A site that mixes exposed hydrocarbon with charged side chains poses a double problem: a binder has to cover the nonpolar surface while leaving each nearby charge either a partner or access to water. Our target, a pyridoxamine 5'-phosphate oxidase family protein from Thermomonosporaceae, presents such a site across a helix and its neighboring strands and loops.

Target sequence: MHADADASSELEVLDEAVCRVLLRSVPIGRVVFTHQALPRIQPVPFALDGDDVVIRVPAGSTLAAAARDAIVAFEVDDYDAVRRTGWSVVVVGRAHRVTSPEKIAELRDLGLRTWTPGPGPGEGYIRIVPEILSGRRIRGRDLRP

Starting minibinder, 63 residues: DDDDEEFTDDEYFLMLFMRKFFSKYYDDKNPDATKSLFTEVFKAFPDLSPDKLKRIFEYARSR

Predicted structure:
């Protein structure tokens, strides 16, 4: 169990069910992966297929190379600087390249945009299968109106 | 019911969440994603009725 919310900061650990709500509520996340023994963080548009995180990547990218059964993290958040409220959700899980043509066709309907359109190698999809789902929220001062 | 219903902390969180989602992130061209979101809302808040959710949404919109 992660440490409980810090009373001085009003952090609150979120139930997994709430994390699933929040994961569905924003269009951009950050994938965290290892490349050549160094951490990399890449903001990406994403979609969900069930509980799996789906990301469109150019063939040959460092992220595509890292997605060979590697453990990665994926983070989403949203904060309100005026109200000093917000939340974050982290998914940890294995990243896989999607190779089935039938599944690729289905994923195109998720509305993801390609990062590199053009005549070169086509786009691919990476699927992150959640193994750990955790989240926190910050309640602002005078949260109740 | 009462004329001044008090929202729990979780319901107030949901109110602020819904206000921001519908003002900033909602995509009317992706109705399946929105449907999936609300399916998970009812799983996460199992005591939440559709009428209560509607009141939370209307309260959030008025503020």
């Amino acid at each position: 169990m992660h440490a409980d919310a810090d009373a001085s900061s009003e952090l609150e650990v979120l139930d997994e069910a709430v994390c699933r709500v929040l994961l569905r509520s924003v269009p951009i996340g950050r994938v965290v992966f290892t490349h050549q023994a160094l951490p990399r963080i890449q903001p990406v548009p994403f979609a969900l297929d069930g509980d799996d995180v789906v990301i469109r990547v150019p063939a040959g990218s460092t992220l595509a190379a890292a997605a060979r059964d590697a453990i990665v993290a994926f983070e989403v958040d949203d904060y309100d600087a005026v109200r000093r409220t917000g939340w974050s959700v982290v998914v940890v899980g294995r990243a896989h390249r999607v190779t089935s043509p039938e599944k690729i066709a289905e994923l195109r309907d998720l509305g993801l945009r390609t990062w590199t359109p053009g005549p070169g190698p086509g786009e691919g999809y990476i699927r992150i299968v959640p193994e750990i789902l955790s989240g926190r929220r910050i309640r602002g001062r005078d949260l109740r109106p | 019911d009462d004329d001044d219903e008090e929202f729990t902390d979780d319901e107030y969180f949901l109110m602020l969440f819904m206000r921001k989602f519908f003002s900033k992130y909602y995509d009317d061209k992706n109705p399946d994603a929105t449907k999936s979101l609300f399916t998970e809302v009812f799983k996460a808040f199992p005591d939440l009725s559709p009428d209560k959710l509607k009141r939370i949404f209307e309260y959030a919109r008025s503020r």

All structures and binding outcomes here are predicted, not measured.

At the start, binder helix 1 reaches from target R137 and R139 across L22 to P27, while helix 2 lies along the target helix from A17 to R24. Each round alters the baseline, meaning the best design so far, and every change is in the binder.

## Round 1: L37M

L37, in helix 2, rests against target V21 and R24. Carrying L37M, the binder is predicted to be greatly impaired in binding, so leucine stays. The variant cannot be placed reliably on the target. Flexible methionine may fit this spot less well than branched leucine.

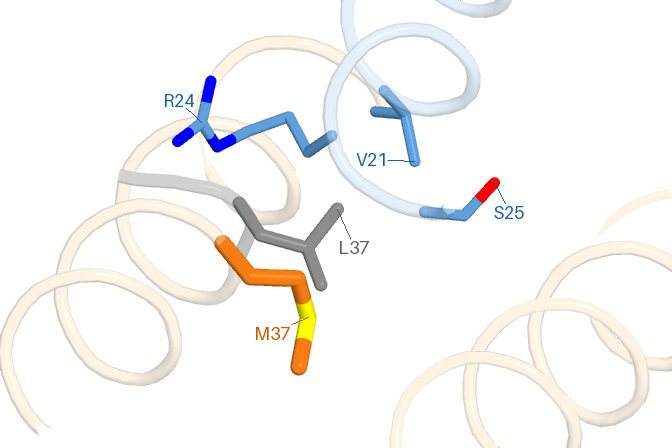
L37M, with the old side chain in gray, the new in orange, and target V21, R24 and S25 in blue. Each close-up shows one of several predicted models, with close polar atoms joined by dashes; a bond that most other predictions lack is treated as absent in the text.

## Round 2: A44M

A44, also in helix 2, touches target A17 and V18. Against the baseline, A44M sharply lowers predicted affinity and is dropped. No dependable binding geometry emerges. The likely reason is space: where a methyl group suffices for contact, a longer chain can push helices apart.

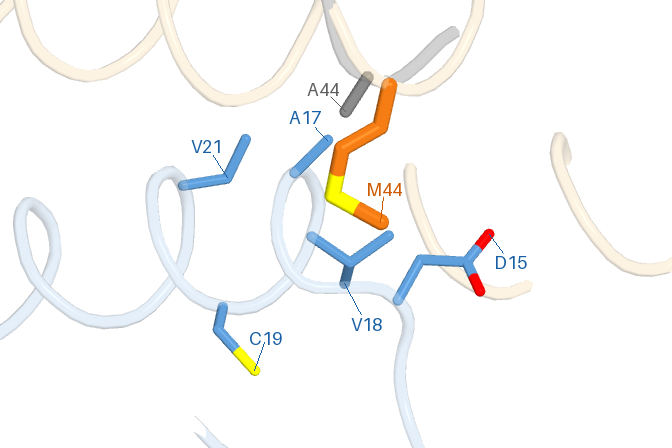
A44M, laid onto the earlier pose, with target D15, A17, V18, C19 and V21.

## Round 3: D4E

D4 lies in a loop, with no lasting target contact. The model says D4E strengthens the interface, and it enters the baseline. E4 keeps the charge and likewise has no regular partner on the target, so its contacts do not explain the gain.

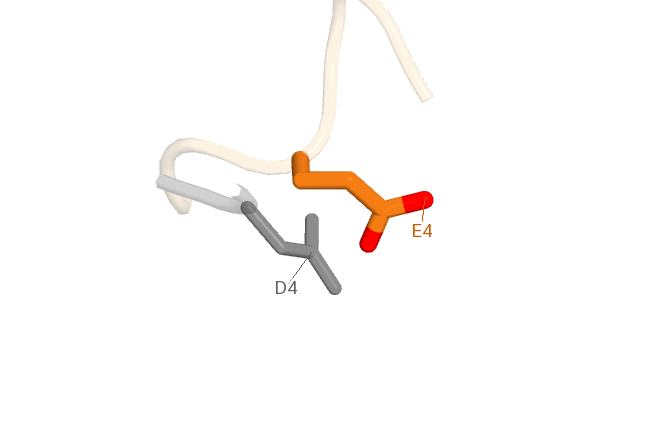
D4E, with no target residue near enough to draw.

## Round 4: Y59S

Y59, in helix 3, only grazes target R144. With Y59S, the binder is expected to bind more weakly than the baseline, and tyrosine stays. S59 holds no target contact, and binder F17 moves from target D78 and Y79, its partners in the current baseline, to V21, L22 and S25. Losing the ring may act indirectly, through the binder's own packing.

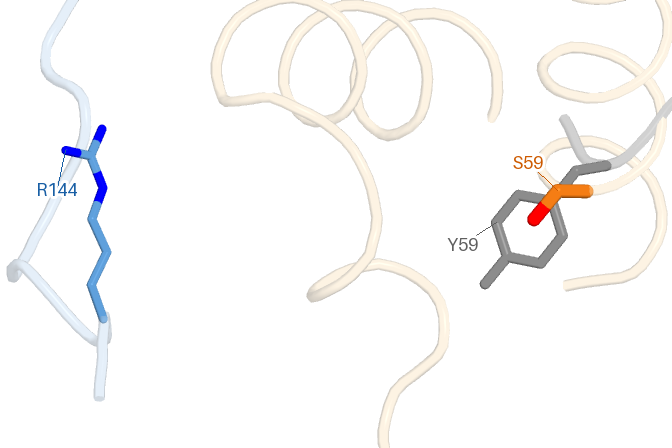
Y59S beside target R144.

## Round 5: F17V

F17, in helix 1, lies against target D78, Y79, T85, G86 and W87. Carrying F17V, the binder forms a stronger predicted interaction and becomes the baseline. The pose shifts: V17 meets target L22, and binder K24 hydrogen-bonds to the backbone of target R24 and V26. The smaller side chain plausibly lets the helix settle where those bonds can form.

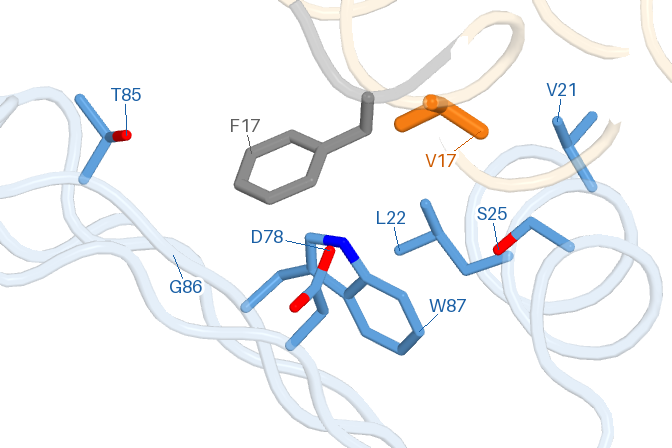
F17V among target V21, L22, S25, D78, T85, G86 and W87.

## Round 6: K20R

K20, in helix 1, touches target V26 and forms a salt bridge with D78. Carrying K20R, the binder is essentially unchanged in predicted binding, so the baseline stands. R20 keeps the bridge and bonds to the backbone of target Y79, but binder K24 loses its backbone hydrogen bonds. Gains and losses may cancel.

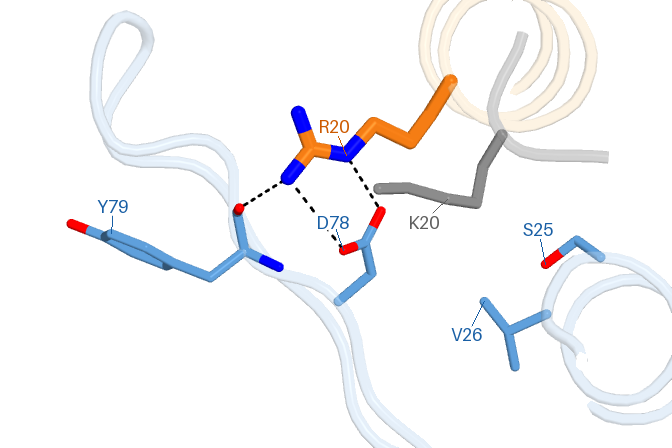
K20R with target S25, V26, D78 and Y79.

## Round 7: Y12R, K20R, L48I, L53I

In helix 1, Y12 hydrogen-bonds to target R83 and K20 pairs with target D78. Neither L48, in a loop, nor L53, in helix 3, maintains a target contact. Together the changes raise predicted affinity, and all four are carried forward. R20 retains the salt bridge, while R12, I48 and I53 have no steady partners. An unfavorable approach of binder D10 to target E12 disappears, which may help, but no single change can take the credit.

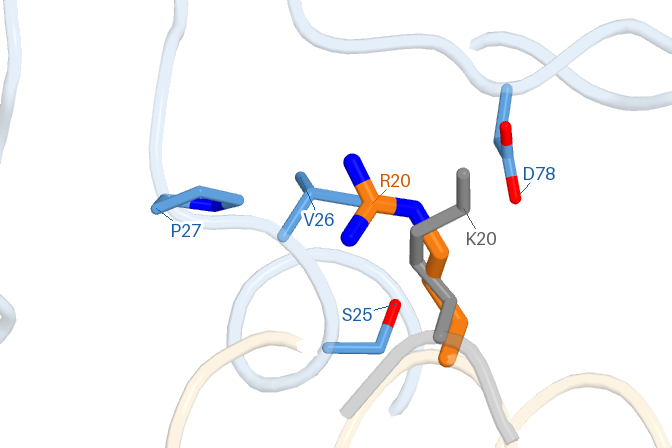
K20R with target S25, V26, P27 and D78.

## Round 8: D10Y, F21I, V41M, A44M

In helix 1, D10 pairs with target R137 and F21 covers S25. In helix 2, V41 touches target V21, and A44 touches A17 and V18. The model says this set greatly weakens the interface, and it is discarded. No trustworthy pose results. A44M was damaging alone and could suffice as the cause, though removing a salt bridge may add to it.

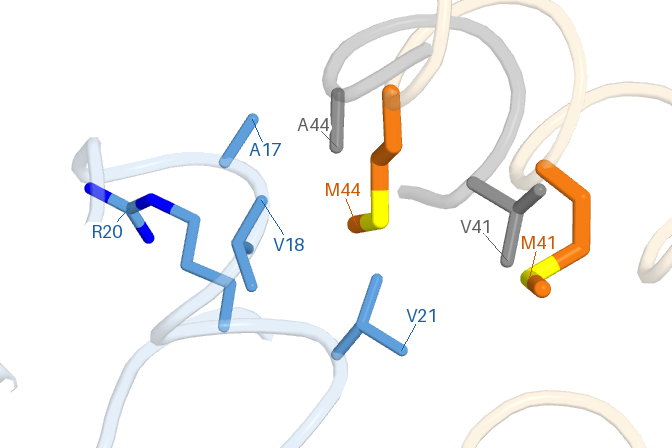
A44M and V41M facing target A17, V18, R20 and V21.

## Round 9: D3Y, F13V, S36Q, E40Q

Loop residue D3 has no regular target partner, whereas F13, in helix 1, nestles against target L22, W87 and R137. In helix 2, S36 hydrogen-bonds to target R24, and E40 lies along target R20, V21 and R24. The variant is predicted to bind far more weakly and is set aside. Its placement is uncertain. Losing the F13 ring is a plausible cause, but is not tested separately.

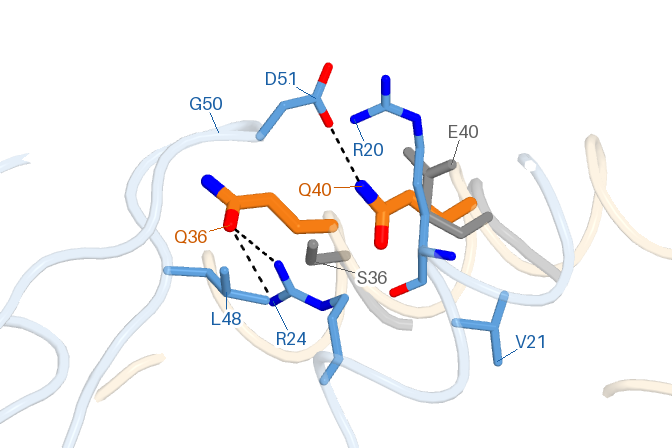
E40Q and S36Q near target R20, V21, R24, L48, G50 and D51.

## Round 10: Y25D

Y25, in helix 1, has no persistent target contact in this baseline. Carrying Y25D, the binder forms a much weaker predicted interaction, so tyrosine remains. D25 finds no partner either, yet binder K24 loses its bond to the target V26 backbone, and E40 leaves target R20 and V21. The ring may support the binder's fold in a way that a small, charged group cannot.

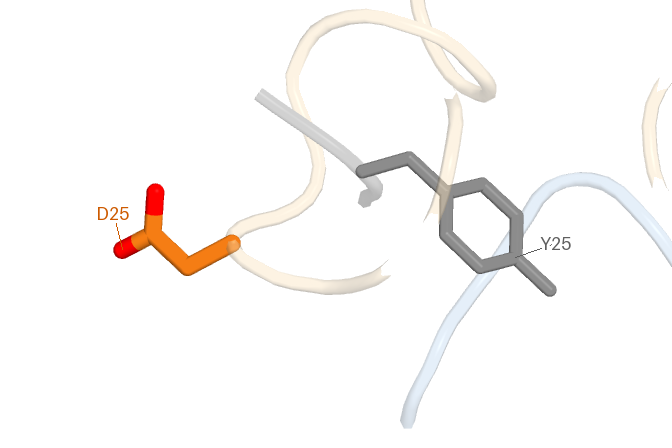
Y25D, with the old binder laid onto the new pose and no target residue near enough to draw.

## Round 11: V17I, K24I, D28E, A44I

V17 touches target L22, K24 bonds to the target backbone and lies over V26 and P27, and A44 meets target A17 and V18. Loop residue D28 has no stable contact. With these changes, predicted binding is severely impaired, and none is kept. No pose is well defined. Isoleucine lacks lysine's hydrogen-bonding amine and probably crowds position 44, but the effects cannot be separated.

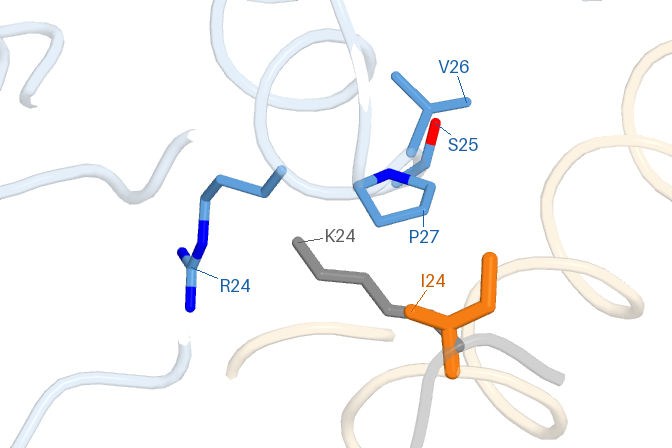
K24I beside target R24, S25, V26 and P27.

## Round 12: D2E, F13Y, F21Y, E40D

D2, in a loop, has no steady partner. F13 contacts target L22, W87 and R137, F21 contacts S25, and E40 contacts target R20, V21 and R24. The set steeply lowers computed affinity, and the baseline stands. In a shifted pose, Y13 retains only R137, Y21 stays on S25, and D40 touches V21 and forms a salt bridge with R24. A hydroxyl may be unwelcome in the nonpolar patch at L22 and W87, though the other changes could share the blame.

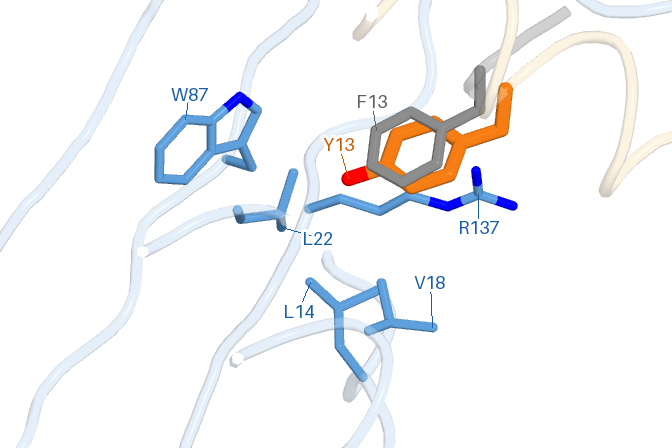
F13Y with target L14, V18, L22, W87 and R137.

## Round 13: E40M

Besides lying along target R20, V21 and R24, E40 sits near the like charge of target D51. The model says E40M weakens the interface, so glutamate stays. M40 keeps the packing and removes that repulsion, but binder S36 loses its hydrogen bond to R24. With arginines on either side, a negative charge may be worth more than it costs.

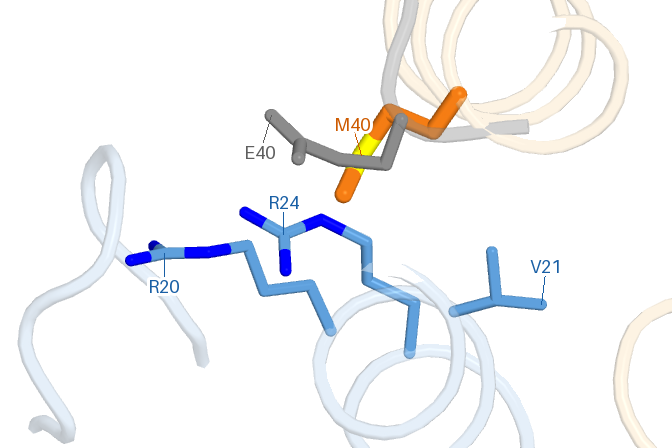
E40M against target R20, V21 and R24.

## Round 14: V17S, R20D, D28S, A44R

Binder V17 touches target L22, binder R20 pairs with target D78, and A44 meets target A17 and V18, while D28 has no lasting contact. This variant is expected to bind much more weakly and is rejected. It cannot be positioned with confidence. Several causes are plausible: lost nonpolar contact at 17, an acid facing an acid at 20, and excess bulk at 44.

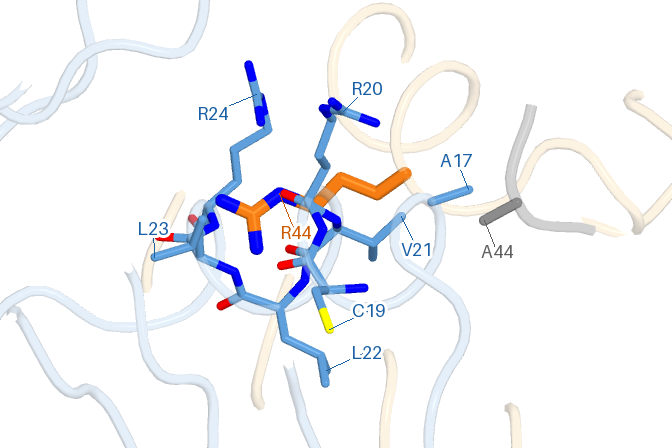
A44R, laid onto the earlier pose, with target A17 and C19 through R24.

## Round 15: A44L

Here leucine replaces the alanine that touches target A17 and V18. Carrying A44L, the binder forms a far weaker modelled interaction, and alanine stays. L44 reaches only V18, the pose shifts, and binder S36 and E40 lose their contacts with target R24 and R20, respectively. As with methionine, extra volume probably displaces helix 2.

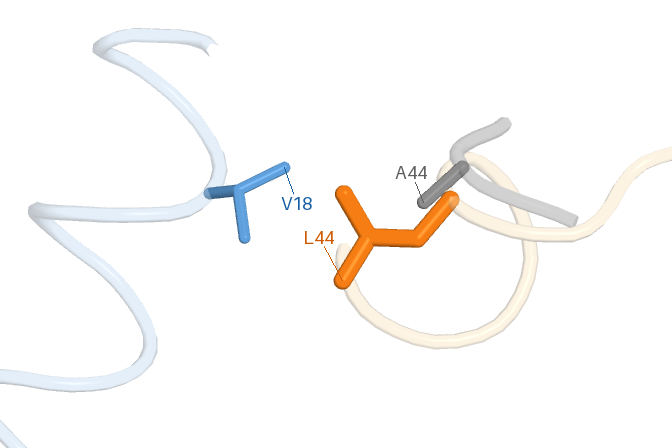
A44L beside target V18, with the old binder laid onto the new pose.

## Round 16: D9G, F13V, E40A, A44V

D9, in helix 1, forms a salt bridge with target R139, and F13 covers target L22, W87 and R137. E40 and A44 lie along the target helix. With all four changes, predicted binding is heavily impaired, and the baseline is retained. No reliable complex emerges. The set removes two acids and a ring while enlarging position 44, and any of these might contribute.

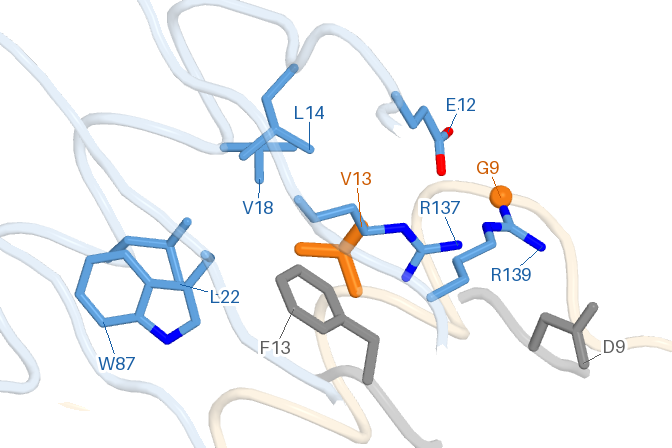
F13V and D9G with target E12, L14, V18, L22, W87, R137 and R139.

## What the predictions favor

The best design comes from round 7. It carries D4E, Y12R, F17V, K20R, L48I and L53I, and is predicted to bind far better than the start, with a confidently modelled interface.

Final sequence: DDDEEEFTDDERFLMLVMRRFFSKYYDDKNPDATKSLFTEVFKAFPDISPDKIKRIFEYARSR

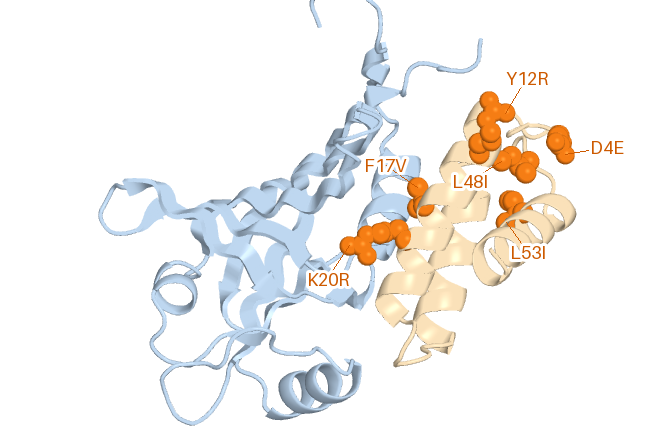
The final complex, with the target in pale blue, the binder in pale orange, and side chains that differ from the start as orange spheres.

On binder helix 1, the predictions favor a nonpolar center flanked by charges. F13 covers target L22 and W87, F21 rests on S25, and valine does better than phenylalanine at 17. Acids at 9 and 10 pair with target R139 and R137, lysine or arginine at 20 pairs with D78, and K24 bonds to the target backbone. Support for positions 9, 10, 13, 21 and 24 comes only from contacts and combined changes.

On helix 2, the favored design has serine at 36 bonding to target R24, leucine at 37, glutamate at 40 between the target's arginines, valine at 41 on V21, and alanine at 44 against A17 and V18.

The predictions argue most consistently against larger side chains at 44. They also disfavor methionine at 37 or 40, and replacing Y25 with aspartate or Y59 with serine, even though neither tyrosine is part of the final interface.